Minibinder variants against a Methanohalophilus RelE/ParE family toxin

The binder covers an exposed strand and a neighboring helix on the target, a type II toxin-antitoxin system RelE/ParE family toxin from Methanohalophilus. Its first strand pairs with the target strand through backbone hydrogen bonds, while its fourth and fifth strands lie against the helix. All complexes here are modeled, and all binding outcomes are predicted from them rather than measured.

Target sequence: MDLYTFIECLANIDKSQLHYTAHFIKRWEARLSYYFSEIDDIYDVIANQTPVGILIQDEGKFKVHYTIDVVYDLIIVLSIKRLNPFEISLVTSYKQRANRRVREDEKSD

Starting binder: QLFPKNMEEVAEKGKRYVWFLKPVIAKNRNAAIKEGSDYVKKEYPDADLKKVSNTEFQVKDKETGEIYKANIVPVKPNKVAIYLEYIKKQ

Structure prediction before any mutation:
Amino acid sequence: MDLYTFIECLANIDKSQLHYTAHFIKRWEARLSYYFSEIDDIYDVIANQTPVGILIQDEGKFKVHYTIDVVYDLIIVLSIKRLNPFEISLVTSYKQRANRRVREDEKSD
Amino acid sequence: QLFPKNMEEVAEKGKRYVWFLKPVIAKNRNAAIKEGSDYVKKEYPDADLKKVSNTEFQVKDKETGEIYKANIVPVKPNKVAIYLEYIKKQ
């Protein structure tokens, strides 16, 4: 799948196209409960926020960067589960300092 | 700084990284694409800019020889996202 087609598909994803395990949920809650209260919050991020960066890791696996605050990005590692219909699996998620990239919308101090 | 550190290293390892420059919201899809195209042309006045399509530009930094690709990606009705990718250095 072309990267820019993937970005478009991701921005228009429905909840039924997003797959994750109980293990993923447990790690998500352990790592990110300060920012998010439930698993549906990750769908809201994916569907409503524009990724600030995407690294193609290999073989239909993507490291997608979202903003969560001025210090940290939310990293969601996704894999393509199937193409037709488009479905993705959540592999892992964690926060990472935003100083590894500069966003265009970052405020000047 | 618009670009992550070590972009040349990422490309040399055969990996691709794209980063978001800005959104463009307009009255319809074609208007958003056109405004995105106009942004790319205005943002890089000193670059050697080649239009590949209505949604893709090659951007060459004349001083460094670095080549980038700017992509205008439709993400919602009436909204595009502009992404940049380092390609190579000539």

Residues belong to the binder unless marked as the target's.

Mutant 1. Leu2Phe and Lys15Leu in loops, with Arg16Lys and Val18Leu in strand 1, give a design that scores below the start. Both strand positions keep their backbone hydrogen bonds, but Lys16 loses arginine's packing against target Leu3, and Leu18 loses valine's against target Ile54. A poorer side-chain fit along the paired strands may be responsible, though no edit is isolated.

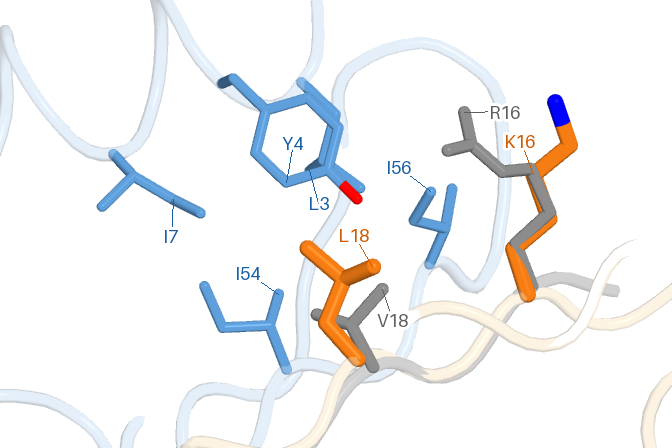
Val18Leu and Arg16Lys near target Leu3, Tyr4, Ile54 and Ile56, with old side chains gray, new ones orange and target residues blue. Here and below, any dashes link polar atoms that lie close in one sampled model; some don't hold up in repeat predictions, and the text doesn't count them.

Mutant 2. Tyr17Phe in strand 1 and Ile82Val in strand 5 leave computed binding about the same. Phe17 still lies against target Gly53, Ile54 and Leu55 and adds target His65, suggesting that the tyrosine hydroxyl is dispensable. Neither residue at position 82 makes a lasting contact. The start is retained.

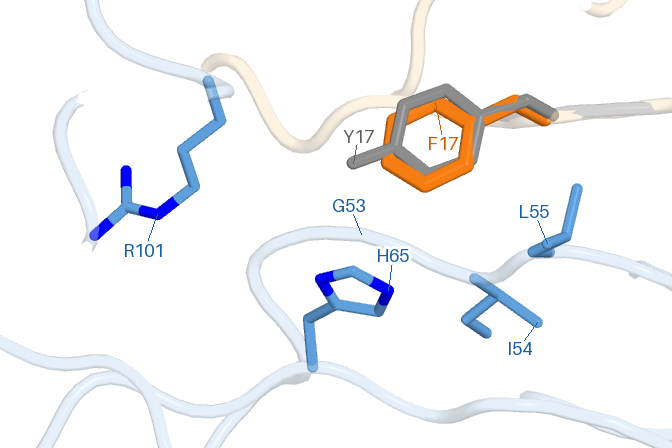
Tyr17Phe beside target Gly53, Ile54, Leu55 and His65.

Mutant 3. Tyr39Phe, in helix 2, scores level with the start and is not kept. Neither ring engages the target steadily, which probably explains why removing the hydroxyl matters little.

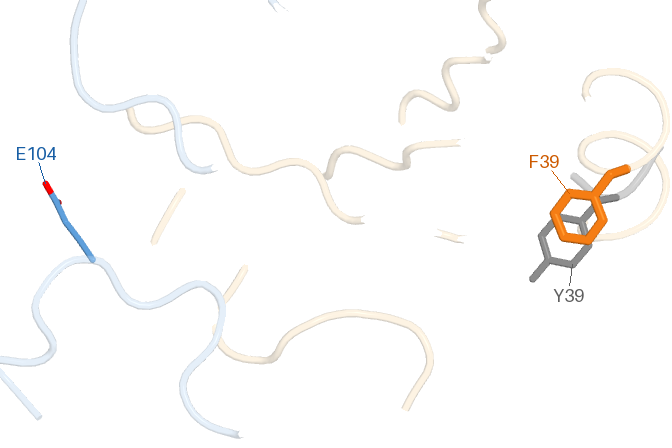
Tyr39Phe shown with target Glu104.

Mutant 4. With Tyr17His in strand 1 and Tyr83Arg in strand 5, the design is expected to be a far weaker binder than the start. Tyr17 had covered target residues 53 to 55, while Tyr83 touched target Ile7 and hydrogen-bonded to the backbone of target Pro51. The mutant cannot be placed reliably, so its contacts are unknown. A charge beside nonpolar target Ile7 could be costly, but the edits are not separated here.

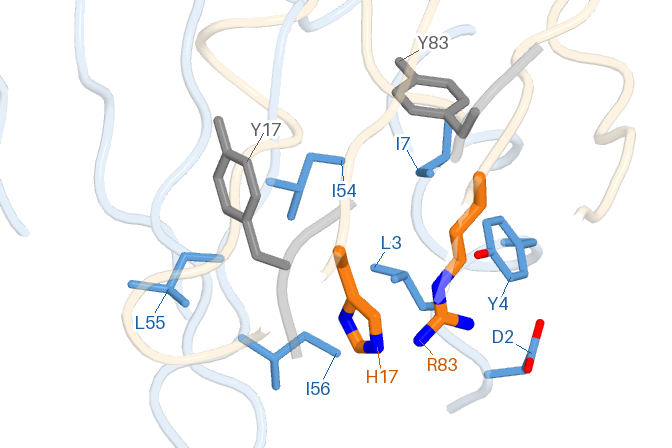
Tyr17His and Tyr83Arg laid onto the earlier design's pose, with target Tyr4, Ile7, Ile54 and Leu55.

Mutant 5. Arg16Met in strand 1 and Lys76Pro in strand 4 send computed binding far down, leaving the start as the best design so far. No dependable binding geometry emerges. Arg16 had paired with target Ile56, and Lys76 had hydrogen-bonded to the backbone of target Ala11 and Ala47. Proline cannot donate such bonds and may distort the strand, although methionine could share the blame.

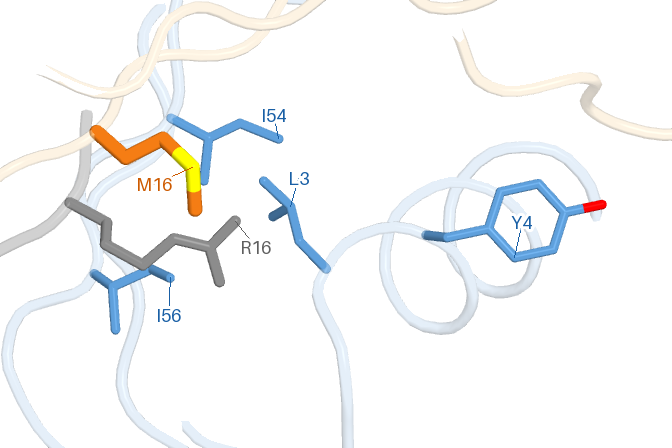
Arg16Met with target Leu3, Tyr4, Ile54 and Ile56.

Mutant 6. The loop edit Glu63Lys outperforms the start in silico and gives the best design so far. Neither side chain holds a contact with the target, so contacts do not explain the gain. The charge reversal might act through longer-range electrostatics or the binder's own fold.

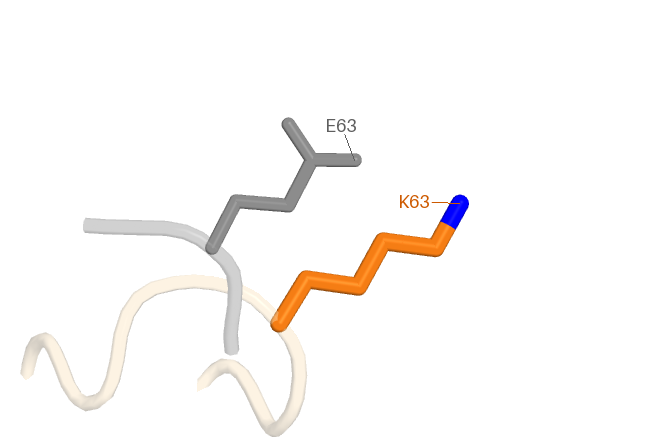
Glu63Lys, with no target residue near enough to draw.

Mutant 7. Phe3Glu in the N-terminal loop and Phe20Leu in strand 1 are together computed to be favorable against mutant 6, and both carry forward. Glu3 gives up glancing contacts with target Arg101 and Val102. Leu20 preserves the packing against target Thr50 and Val52 and the backbone bond to the latter, so a smaller hydrophobic side chain appears sufficient. Elsewhere, Lys15 gains a salt bridge to target Glu104 and Lys79 a hydrogen bond to target Thr50, and either may help.

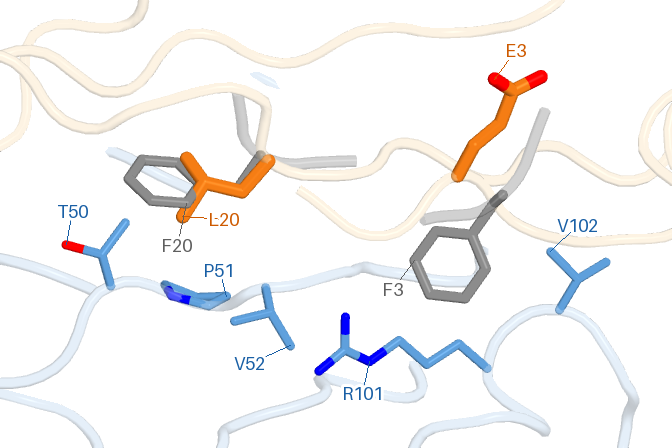
Phe20Leu and Phe3Glu with target Thr50, Val52, Arg101 and Val102.

Mutant 8. Val75Leu, in strand 4, scores about the same as mutant 7 and is set aside. Leucine keeps the contact with target Ala11 and the backbone bond to target Asn12, and also reaches target Thr50. The site seems to have room for the extra carbon without rewarding it.

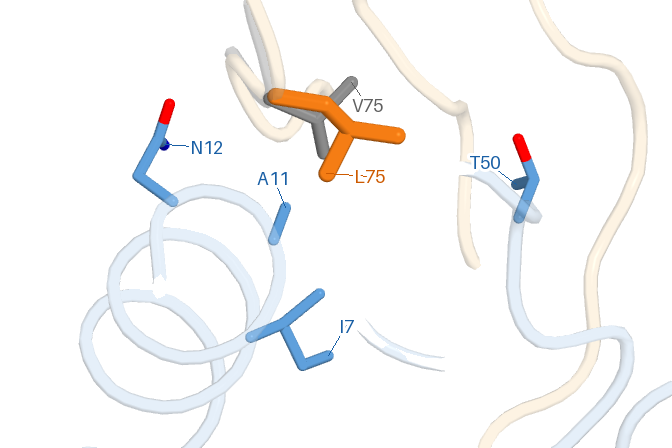
Val75Leu among target Ile7, Ala11, Asn12 and Thr50.

Mutant 9. With Glu3Phe and Lys15Gly in loops, Tyr17His in strand 1 and Val73Thr in strand 4, computed binding goes up from mutant 7, making this the best design so far. The binder shifts, bringing Phe3 against target Arg103 and moving Val10 from target Val102 to target Leu55. Gly15 loses the salt bridge, His17 keeps only target Leu55, and Asn71 loses its hydrogen bond to target Tyr4. Thr73, shaped like valine, still meets target Tyr4 and Ile7. The new seating may outweigh the losses, but no single edit can be credited. Tolerance of His17 here points toward Arg83 as the problem in mutant 4.

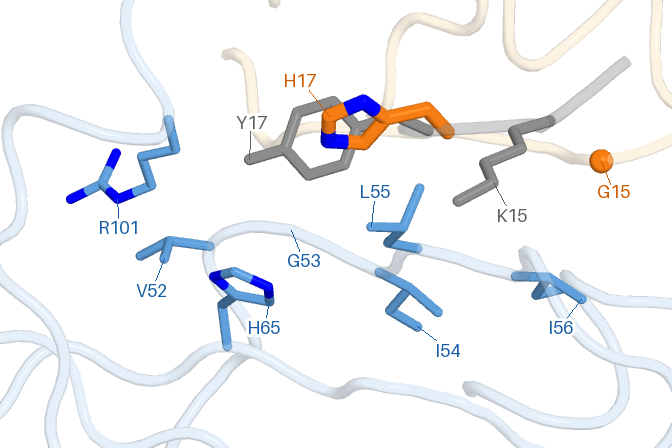
Tyr17His and Lys15Gly along target Gly53, Ile54, Leu55 and Ile56.

Mutant 10. Leu2Phe, Phe3Gln, Asn71Tyr and Tyr83Phe together are computed to be neutral, so mutant 9 stays. In the loop, Phe2 gains target Val52 while Gln3 only grazes target Arg103. On the sheet, Tyr71 adds target Leu3, and Phe83 remains against target Ile7 and Pro51 but lacks the hydroxyl that bonded to the latter. Contacts around target Tyr4 also rearrange, and gains may offset losses.

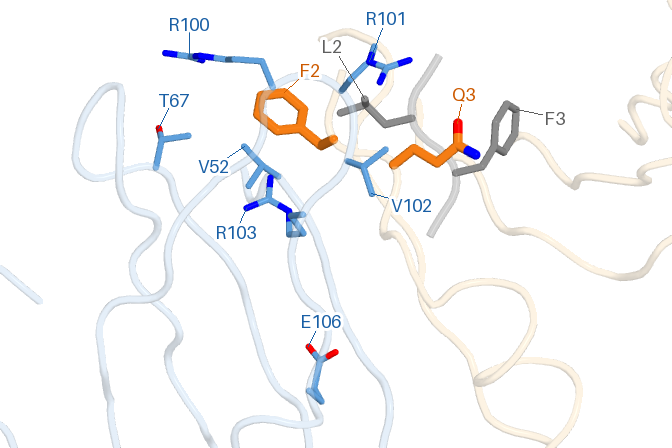
Phe3Gln and Leu2Phe near target Val52, Arg101, Val102 and Arg103.

Mutant 11. His17Tyr in strand 1 and Lys42Arg in helix 2 roughly match mutant 9 in silico and are not adopted. The larger ring touches target Ile54 as well as target Leu55, with no evident benefit. Position 42 stays out of the interface.

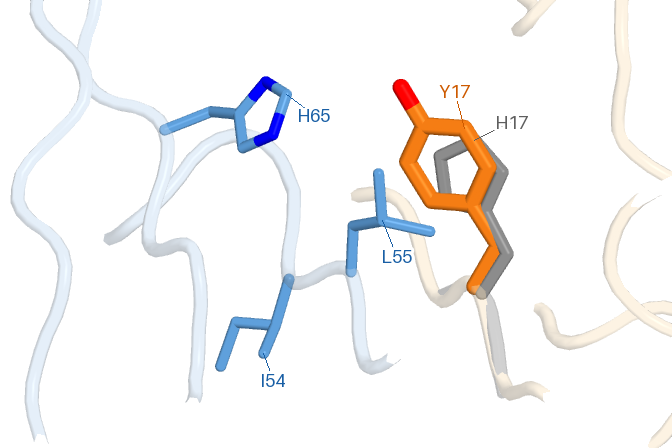
His17Tyr beside target Ile54, Leu55 and His65.

Mutant 12. Combining Asn6Pro, His17Tyr, Asn30Asp and Ala81Leu leaves computed binding essentially unchanged, and mutant 9 stands. Tyr17 spreads over target residues 53 to 55, and Leu81 in strand 5 settles against target Thr50. Pro6 in a loop merely brushes the target, and Asp30 in helix 2 has no stable contact. The added packing may be canceled by losses that include Arg29's salt bridge to target Glu8.

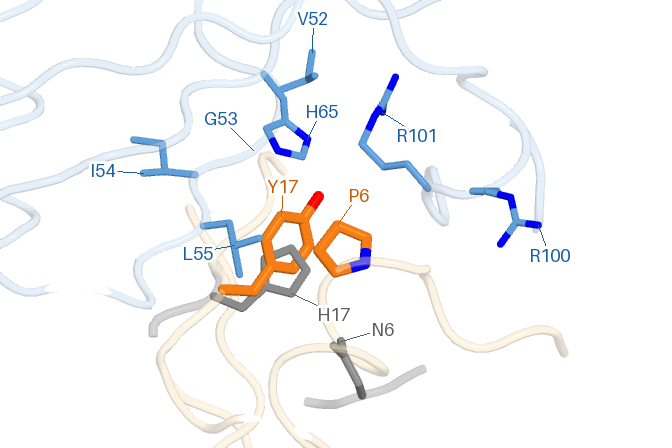
His17Tyr and Asn6Pro with target Gly53, Ile54, Leu55, His65 and Arg100.

Mutant 13. Val10Ser in helix 1 and Val18Asp in strand 1 score far below mutant 9. Ser10 lets go of target Leu55. Asp18 keeps its backbone pairing and hydrogen-bonds to target Tyr4, but no longer packs against target Ile54. The binder shifts, and Lys69 and Glu85 lose target Tyr4. Placing a carboxylate in a hydrophobic patch is a likely cost, though Ser10 may contribute.

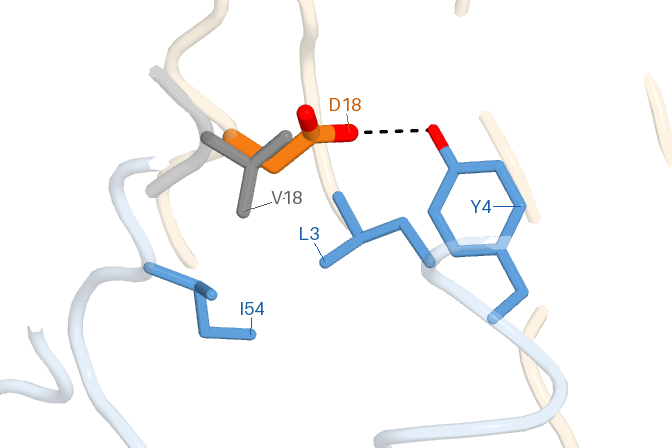
Val18Asp among target Leu3, Tyr4 and Ile54.

Mutant 14. His17Val makes no clear difference to predicted binding, and mutant 9 is retained. Histidine rested on target Leu55, whereas valine only skims target Ile54 and Leu55. This strand position apparently does not need a ring.

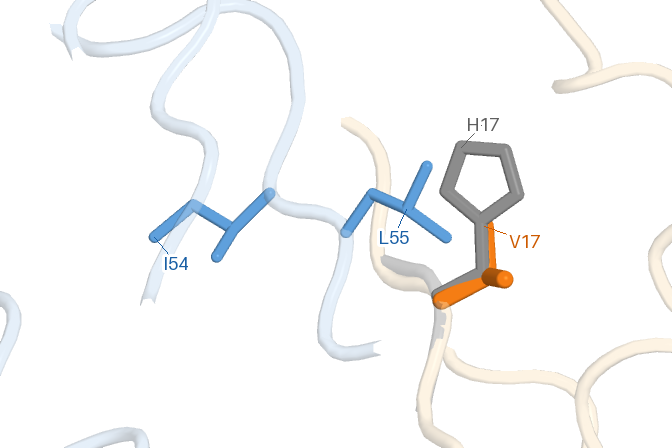
His17Val next to target Ile54 and Leu55.

Mutant 15. Leu20Phe alone underperforms mutant 9 in silico. The ring retains leucine's contacts and adds target Ile7, Pro51, Gly53 and Ile54. However, the binder moves, parting Arg16 from target Leu3, Val18 from target Tyr4 and Arg29 from target Glu8. The bulkier side chain may gain local packing at the expense of overall fit.

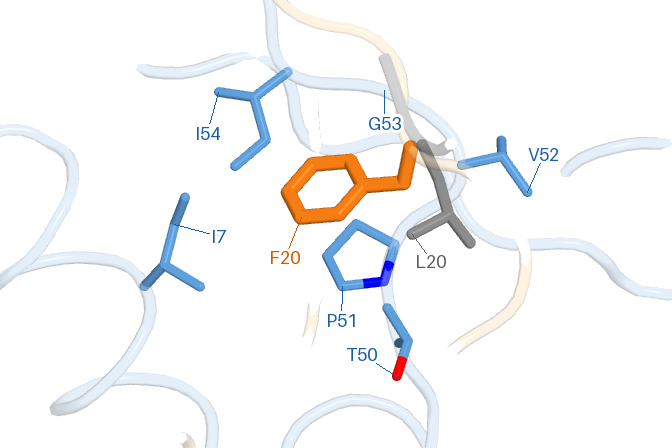
Leu20Phe with target Ile7 and target Thr50 through Ile54.

Mutant 16. Phe3Leu in the loop and Asn71Met in strand 4 are computed to be unfavorable relative to mutant 9. Leu3 loses target Arg103, Met71 lies against target Tyr4 as asparagine did, and the pose shifts. A ring may suit that arginine better, but mutant 10 gave up Phe3 without net cost, so the cause remains uncertain.

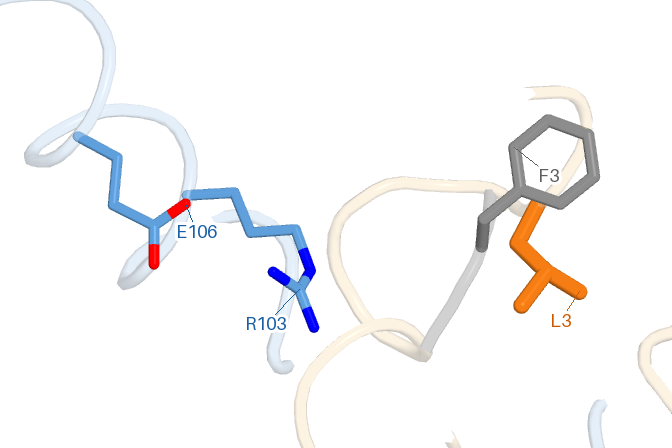
Phe3Leu near target Arg103 and Glu106.

Mutant 17. Leu2Phe, Lys5Ala, Leu20Phe and Arg29Ser give what is expected to be a weaker binder than mutant 9. The loop gains packing on target Val52 and Arg101, and Phe20 adds target Pro51. Uncharged Ser29 in helix 2 cannot keep the salt bridge to target Glu8, and Lys79 loses its bond to target Thr50. Phe20 is a plausible contributor, given mutant 15.

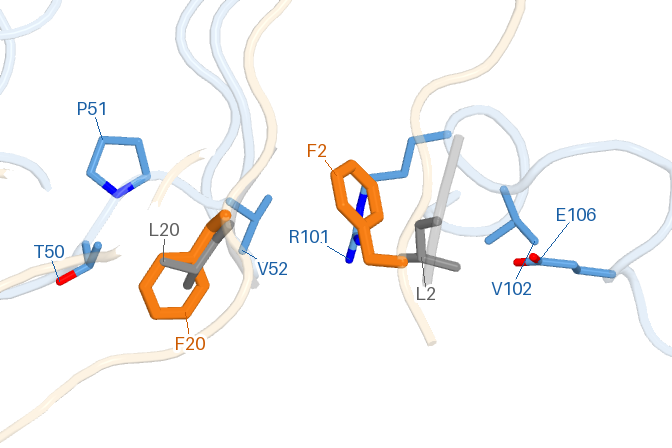
Leu20Phe and Leu2Phe with target Thr50, Pro51, Val52 and Arg101.

The best design overall is mutant 9, predicted to bind far better than the start. It carries Lys15Gly, Tyr17His, Phe20Leu, Glu63Lys and Val73Thr, with Phe3 restored.

Final binder: QLFPKNMEEVAEKGGRHVWLLKPVIAKNRNAAIKEGSDYVKKEYPDADLKKVSNTEFQVKDKKTGEIYKANITPVKPNKVAIYLEYIKKQ

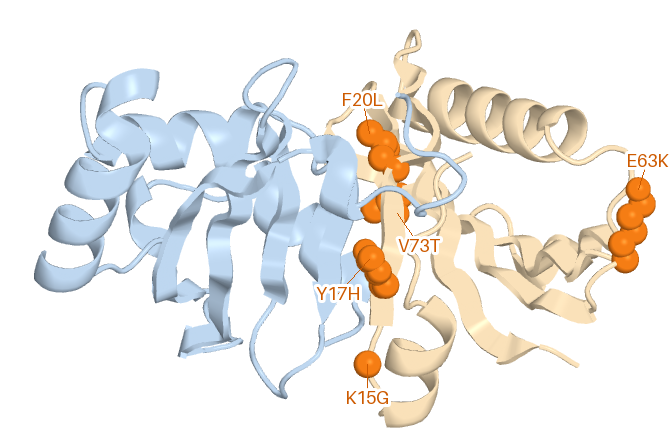
The whole final complex, with the target pale blue, the binder pale orange and side chains that differ from the start as orange spheres.

The predictions favor a binder strand whose positions 16, 18 and 20 pair with the backbone of target Ile56, Ile54 and Val52. The best design keeps arginine at 16 and a compact hydrophobic valine at 18, against target Leu3, Tyr4 and Ile54. Leucine is preferred to phenylalanine at 20, while position 17 accepts several side chains. Away from the interface, lysine is favored over glutamate at 63.

Across the sheet, the favored arrangement surrounds target Tyr4 with Lys69, Asn71, Thr73, Tyr83 and Glu85. It has an aromatic ring at 83, valine or leucine at 75, and a hydrogen-bond donor at 76. The predictions argue against charge at 18 or 83 and proline at 76, although each appears only alongside another edit. They also give no reason to add bulk merely to touch more of the target.